# Fitting a helical minibinder to glutaredoxin-5

How can a binder cover greasy side chains that lie among charged ones? This site on mitochondrial monothiol glutaredoxin-5 from Chytridiomycetes mixes aromatic rings, proline and isoleucine with lysines, arginine and aspartate. Burying nonpolar surface is generally favorable, while burying a charge without a partner is costly.

Target sequence: MNPSRNLFRLSSRVTAFSPIRTQAPIVWRRNLSDELKSKIDKAVKEHDVLVFMKGNKEAPQCGFSRAVVQVLQIQGVQDFKTVNVLADDEVRAGIKEYTSWPTIPQVFVKGEFVGGCDIMINMHQSGELDQLLRDKGVIKAEQGEQGTEAA

The starting binder, 68 residues long: ESEEERRRRKERKRRMYLRQFNNMVNIIREMIEEAIEEGKSDEEIAKLFEDGLEMMDDIYEAWKEVMQ

A model of the two together, with the target as the first chain:
Amino acid sequence: MNPSRNLFRLSSRVTAFSPIRTQAPIVWRRNLSDELKSKIDKAVKEHDVLVFMKGNKEAPQCGFSRAVVQVLQIQGVQDFKTVNVLADDEVRAGIKEYTSWPTIPQVFVKGEFVGGCDIMINMHQSGELDQLLRDKGVIKAEQGEQGTEAA
Amino acid sequence: ESEEERRRRKERKRRMYLRQFNNMVNIIREMIEEAIEEGKSDEEIAKLFEDGLEMMDDIYEAWKEVMQ
């Protein structure tokens, strides 16, 4: 018997090993549940800086997540919070829909999405990140000084 | 959403992904060059390549959704 001709036999197993999502065909098609959106809204507003990343601050599991952690530490942001998207695929997919941004990490400052790794590194190099963090009161304002490229 | 608003949103997303693609290529290159200069292990450098390729794939998949 040709294995490809046994598709009806595989389908008789009622997708036992395939799409778990077939059990909830209602709102899952919208990618981001209202419940998850509410949790993300709350989390980003509760913290001055929140980073959705691979791994955590102490043990990043992606070099680009690590780079964002390092940039924030260099800027003097010591009290930022992280959410490890590798621990929850629903959060990983949900945060991408929430921001309409396709990559991890993702950085929020005072509840507003700033960007991912590429944006954070470019803003750090230009001094714009230093200015943003000072303007938002996350780090102490420089008294009459303007950072150059070091931000 | 009106037809004009849909066109503007699609065009903004298209430009965003093109910018992110260009920026990410530069960032990947810079991080790998820095890792080499710092004497990182071959395994660490390979991981950076793998992480970078995954990020580029995420951008491509998002772009495909806009082009549909």

Structures and effects on binding here are a prediction model's plausible guesses, not measurements. Each variant is built on and compared with the current lead, initially the starting binder. Replacements always refer to binder residues.

## Lys47Phe/Asp51Ile

Problem: What happens when Lys47Phe/Asp51Ile makes two charged positions on helix 2 nonpolar?

Solution: The predicted loss is large, and the pair is dropped. Binder Lys47 hydrogen-bonds to the backbone of target Gln61, while Asp51 bonds to that of target Gly63 and rests against Cys62 and Phe64. The variant cannot be placed reliably on the target. Neither new side chain can make those bonds, a likely cause, though their separate effects are unknown.

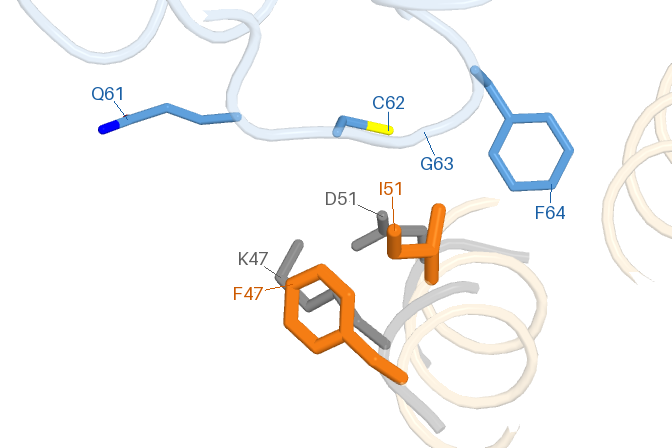
Lys47Phe/Asp51Ile laid onto the earlier pose by target Gln61, Cys62, Gly63 and Phe64, with old side chains gray, new ones orange and target residues blue. Only one of the repeated predictions is pictured each time, with dashes for its possible hydrogen bonds; the description keeps to bonds found in a majority of the models.

## Tyr17Leu

Problem: How does Tyr17Leu, a smaller side chain on helix 1, fare?

Solution: Predicted binding is stronger, and this becomes the current lead. Leucine meets target Pro102, as tyrosine does. Elsewhere, binder Met24 gains target Phe64 and Cys117, while binder Gln20 loses target Pro102 and binder Met31 loses target Ala67. The smaller residue may let the helix settle differently.

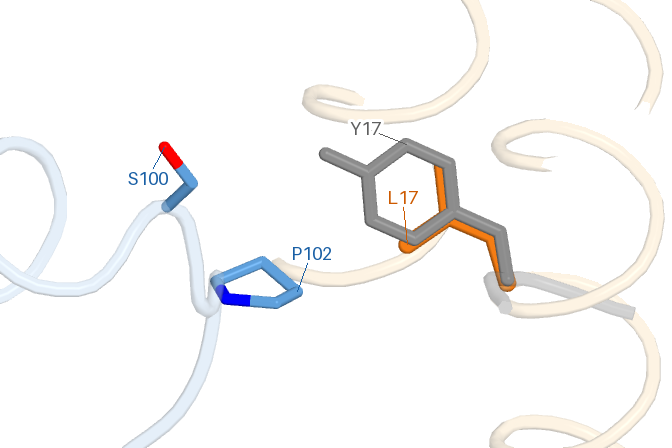
Tyr17Leu with target Ser100 and Pro102.

## Ile27His

Problem: What does Ile27His do in helix 1?

Solution: It brings a large predicted loss, so isoleucine stays. Binder Ile27 nestles against target Phe64, Asp118 and Ile121, whereas histidine reaches only the latter two. A flat, polar ring probably fills this largely greasy spot poorly.

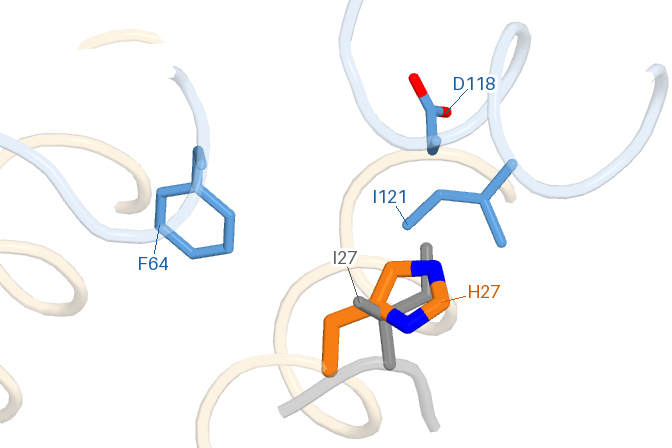
Ile27His with target Phe64, Asp118 and Ile121.

## Ile28Gly

Problem: What follows when Ile28Gly removes the neighboring side chain?

Solution: A predicted gain follows, and glycine joins the current lead. Binder Ile28 leans on target Phe64, which glycine only grazes. Binder Gln20 regains target Pro102 as Leu17 slips away from it. Glycine usually destabilizes helices, so the benefit may come from relieved crowding, though the contacts do not establish this.

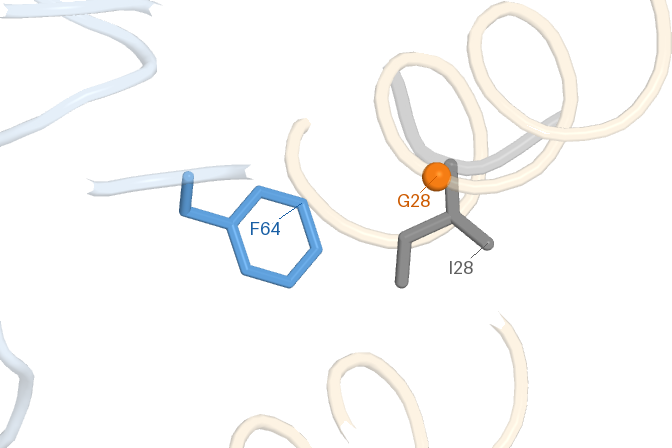
Ile28Gly with target Phe64.

## Gln20Met/Met24Asn

Problem: How does Gln20Met/Met24Asn, which swaps polar and nonpolar character along helix 1, perform?

Solution: Predicted binding strengthens, and both replacements are kept. Binder Met20 lies against target Trp101 and Pro102, as glutamine does, and plausibly suits those rings better. Binder Asn24 retains target Phe64 and Asp118 but gives up Cys117, which binder Ile27 picks up as the pose shifts. An amide may be more comfortable beside aspartate, but neither replacement can be credited alone.

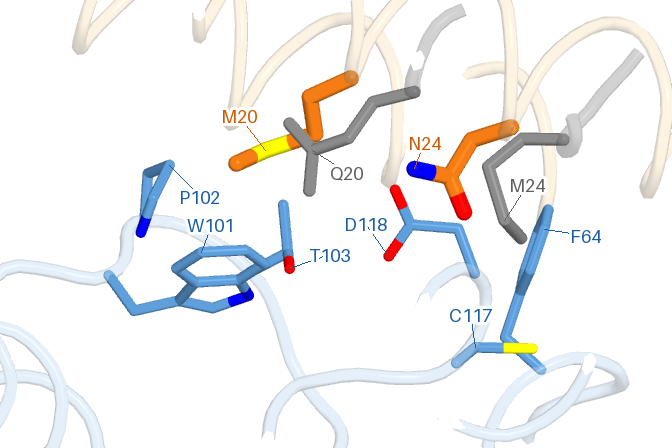
Gln20Met/Met24Asn with target Phe64, Trp101, Pro102, Thr103, Cys117 and Asp118.

## Met31Leu

Problem: Does the branching introduced by Met31Leu matter on helix 1?

Solution: Predicted binding is about the same, and methionine remains. Binder Met31 touches target Gly63 and Phe64, while leucine, in a shifted pose, touches only Gly63. That contact with the ring seems dispensable.

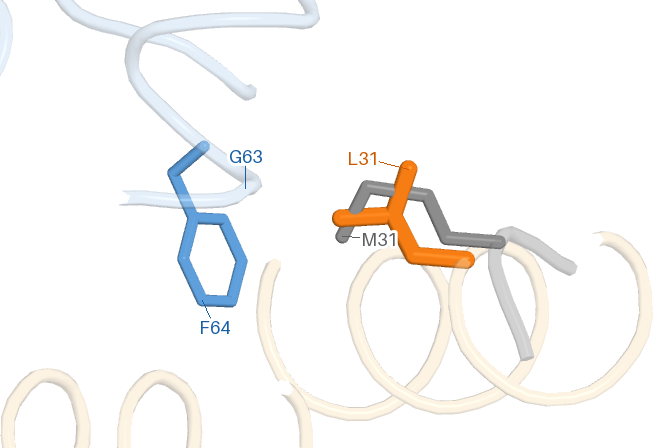
Met31Leu with target Gly63 and Phe64.

## Asp58Tyr

Problem: What comes of placing an aromatic ring on helix 2 with Asp58Tyr?

Solution: Predicted binding is far weaker, so aspartate is retained. Binder Asp58 forms a salt bridge with target Lys96, and with tyrosine no dependable pose emerges. The lost charge, the added bulk or both could be responsible.

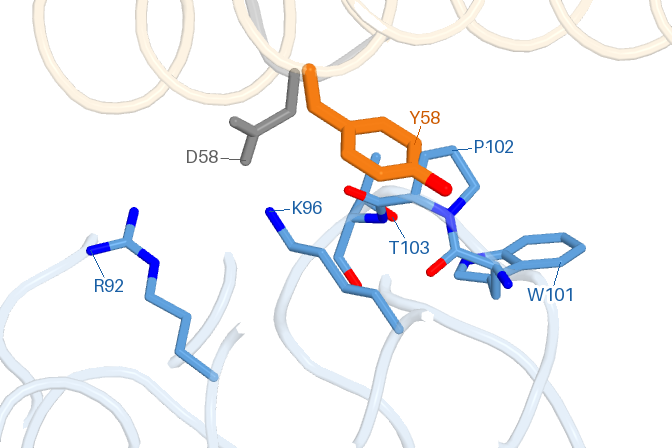
Asp58Tyr laid onto the earlier pose near target Arg92, Lys96, Trp101, Pro102 and Thr103.

## Glu61Ala

Problem: What if Glu61Ala removes a different acid from helix 2?

Solution: There is no clear predicted change, and the current lead stands. The pose moves, but neither side chain touches the target consistently, so there is apparently little to lose.

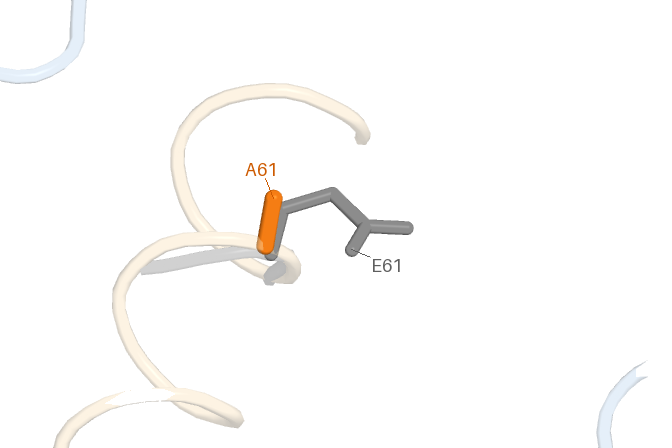
Glu61Ala, with the old binder laid onto the new pose and no target residue close enough to draw.

## Leu17Ile/Met20Phe

Problem: How does helix 1 respond to the stiffer side chains of Leu17Ile/Met20Phe?

Solution: The result is a large predicted loss, and the variant is set aside. Binder Leu17 brushes target Pro102, while isoleucine makes no lasting contact. Binder Phe20 still meets target Trp101 and Pro102, but the pose shifts, separating binder Asn24 from target Asp118 and binder Ile59 from target Thr103. Either replacement may push the helices out of position.

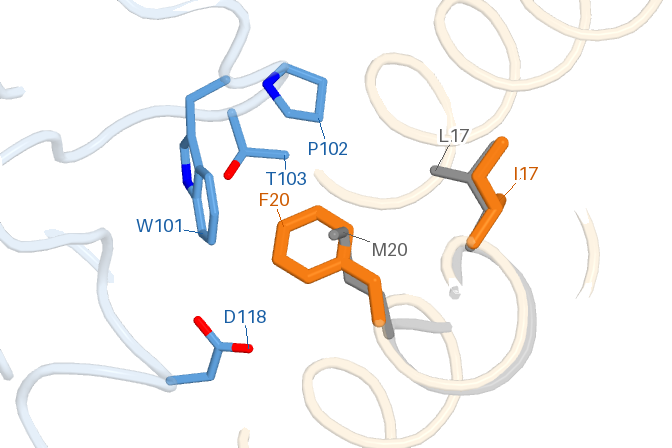
Leu17Ile/Met20Phe near target Trp101, Pro102, Thr103 and Asp118, with the old binder laid onto the new pose.

## Trp63Tyr/Lys64Leu

Problem: What does Trp63Tyr/Lys64Leu do near the end of helix 2?

Solution: Predicted binding holds level, and the pair is not adopted. Although the pose shifts, neither binder position engages the target steadily before or after, which probably explains the tolerance.

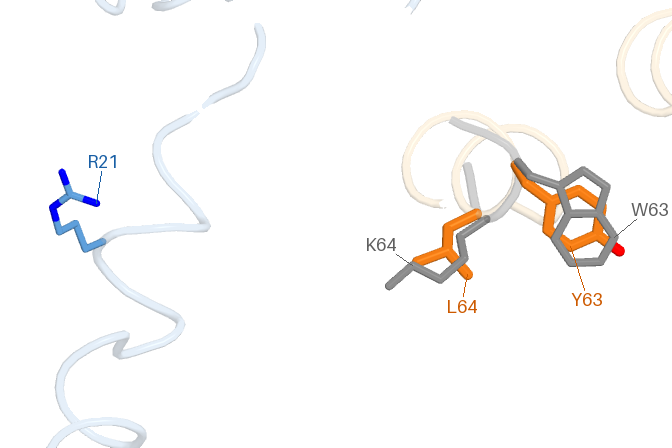
Trp63Tyr/Lys64Leu with target Arg21.

## Met55Leu/Glu61Leu

Problem: What is the effect of two new leucines on helix 2, Met55Leu/Glu61Leu?

Solution: Neither a gain nor a loss is predicted, so the current lead is unchanged. In a shifted pose, binder Leu55 covers target Phe64 and Thr103 just as methionine does, suggesting that either nonpolar chain serves. Binder position 61 still has no regular partner.

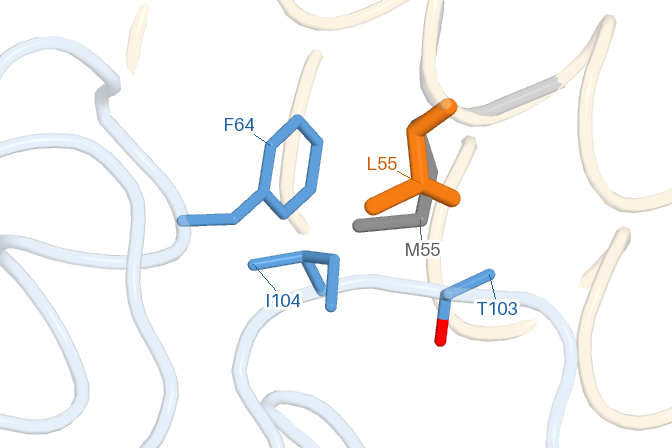
Met55Leu near target Phe64, Thr103 and Ile104, with the old binder laid onto the new pose.

## Glu54Asp

Problem: What happens when Glu54Asp shortens an acid on helix 2?

Solution: Predicted binding scarcely moves, and glutamate stays. Binder Glu54 makes a salt bridge with target Lys54, which the shorter aspartate hardly reaches. The bridge may add little, or a nearby negative charge may suffice.

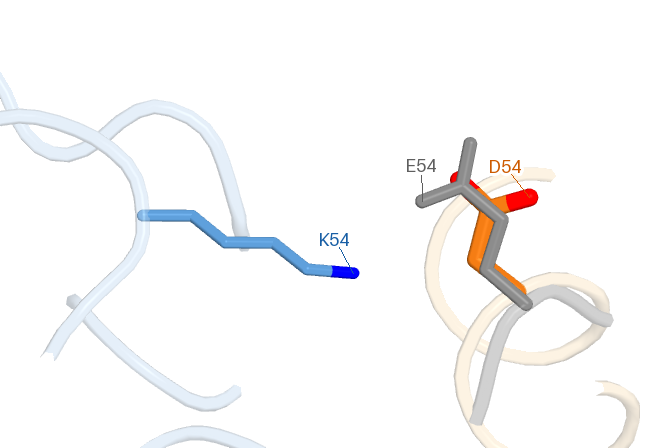
Glu54Asp with target Lys54.

## Gly28Ser/Lys64Ile

Problem: How does Gly28Ser/Lys64Ile, one replacement on each helix, compare?

Solution: It matches the current lead in predicted binding and is not carried forward. The pose shifts, yet binder Ser28 only skims target Phe64, like glycine, consistent with a spot suited to small residues. Binder position 64 makes no stable contact as lysine or isoleucine.

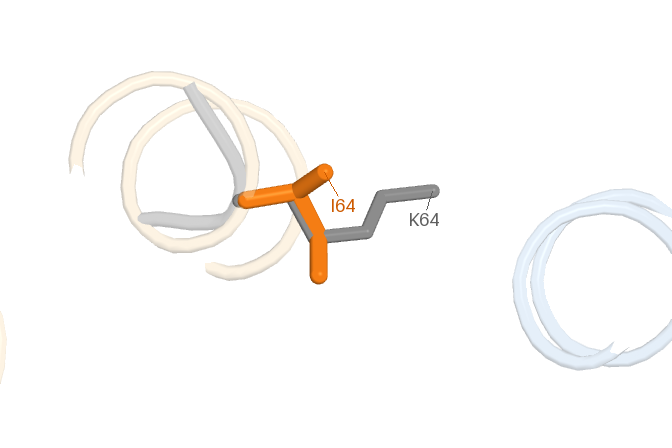
Lys64Ile, with the old binder laid onto the new pose and no target residue close enough to draw.

## Asp57Ala

Problem: Does Asp57Ala alter how helix 2 performs?

Solution: No appreciable change in binding is predicted, and aspartate remains. The pose shifts, but unlike neighboring binder Asp58, this position has no steady target partner with either residue.

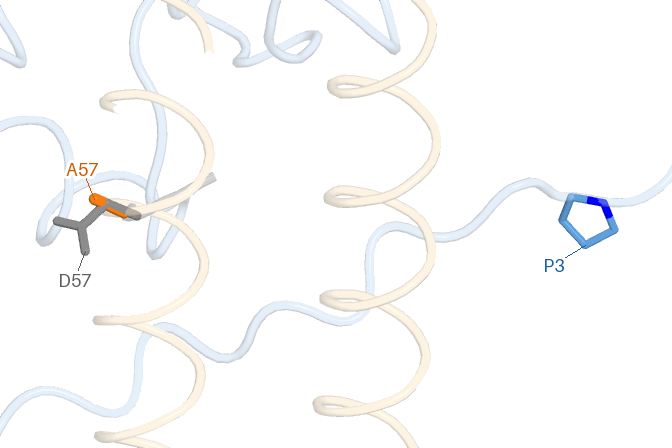
Asp57Ala with target Pro3.

## Glu65Asp

Problem: What about Glu65Asp, near the binder's C-terminus?

Solution: Predicted binding is much as before, so glutamate is kept. Despite a shift in pose, neither acid holds on to the target, so length probably matters little here.

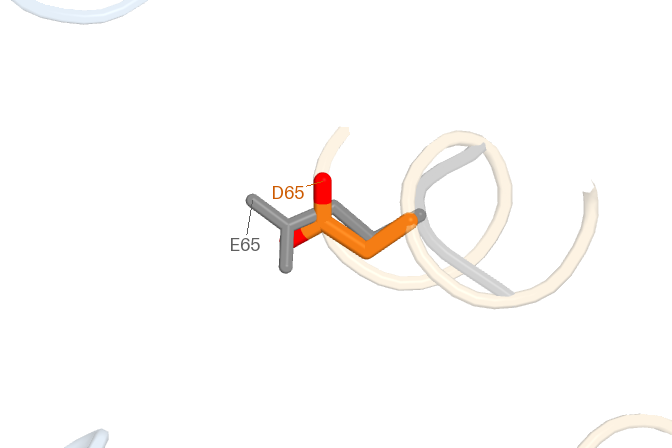
Glu65Asp, with the old binder laid onto the new pose and no target residue close enough to draw.

## Glu61Gln

Problem: What does Glu61Gln achieve by turning an acid on helix 2 into an amide?

Solution: It is neutral for predicted binding and is not taken up. Like glutamate, alanine and leucine at this binder position, glutamine finds no persistent contact with the target.

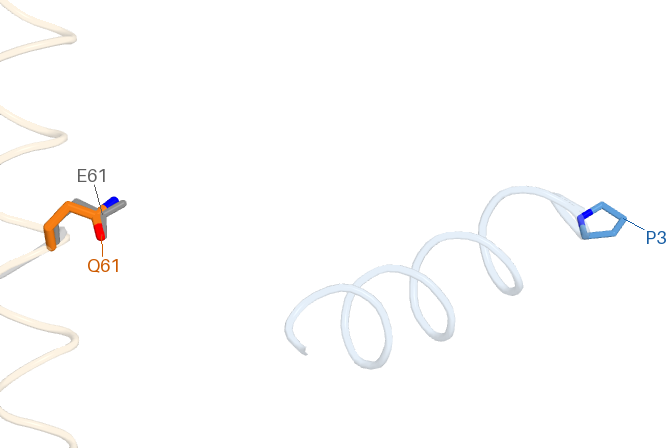
Glu61Gln with target Pro3.

## What this target wants from a binder

The best design carries Tyr17Leu/Gln20Met/Met24Asn/Ile28Gly. Its predicted binding is far stronger than the starting binder's, and its interface is modelled with confidence.

Final sequence: ESEEERRRRKERKRRMLLRMFNNNVNIGREMIEEAIEEGKSDEEIAKLFEDGLEMMDDIYEAWKEVMQ

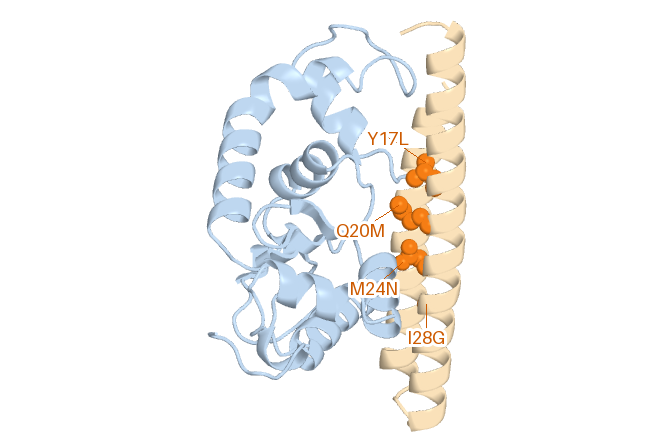
The whole final complex, with the target pale blue, the binder pale orange and side chains that differ from the start as orange spheres.

On helix 1, the predictions favor nonpolar Ile27 against target Phe64, Cys117, Asp118 and Ile121, with a small residue at binder position 28 and leucine over tyrosine at 17. They also favor, as a pair, flexible Met20 on target Trp101 and Pro102 and polar Asn24 beside Phe64 and Asp118. Binder Asn23, never varied, hydrogen-bonds to target Asp118 in the final model.

On helix 2, they favor keeping Lys47 and Asp51 to bond with the target's backbone, and Asp58 to pair with target Lys96. Binder Ile59 and Ala62, also never varied, add nonpolar contact with target Thr103 and Pro102. Methionine or leucine serves at binder positions 31 and 55, and either acid at 54, while positions 57, 61 and 63 to 65 tolerate the replacements tried.

The predictions argue against histidine at binder position 27, tyrosine at 58, the Leu17Ile/Met20Phe combination, and making positions 47 and 51 nonpolar together.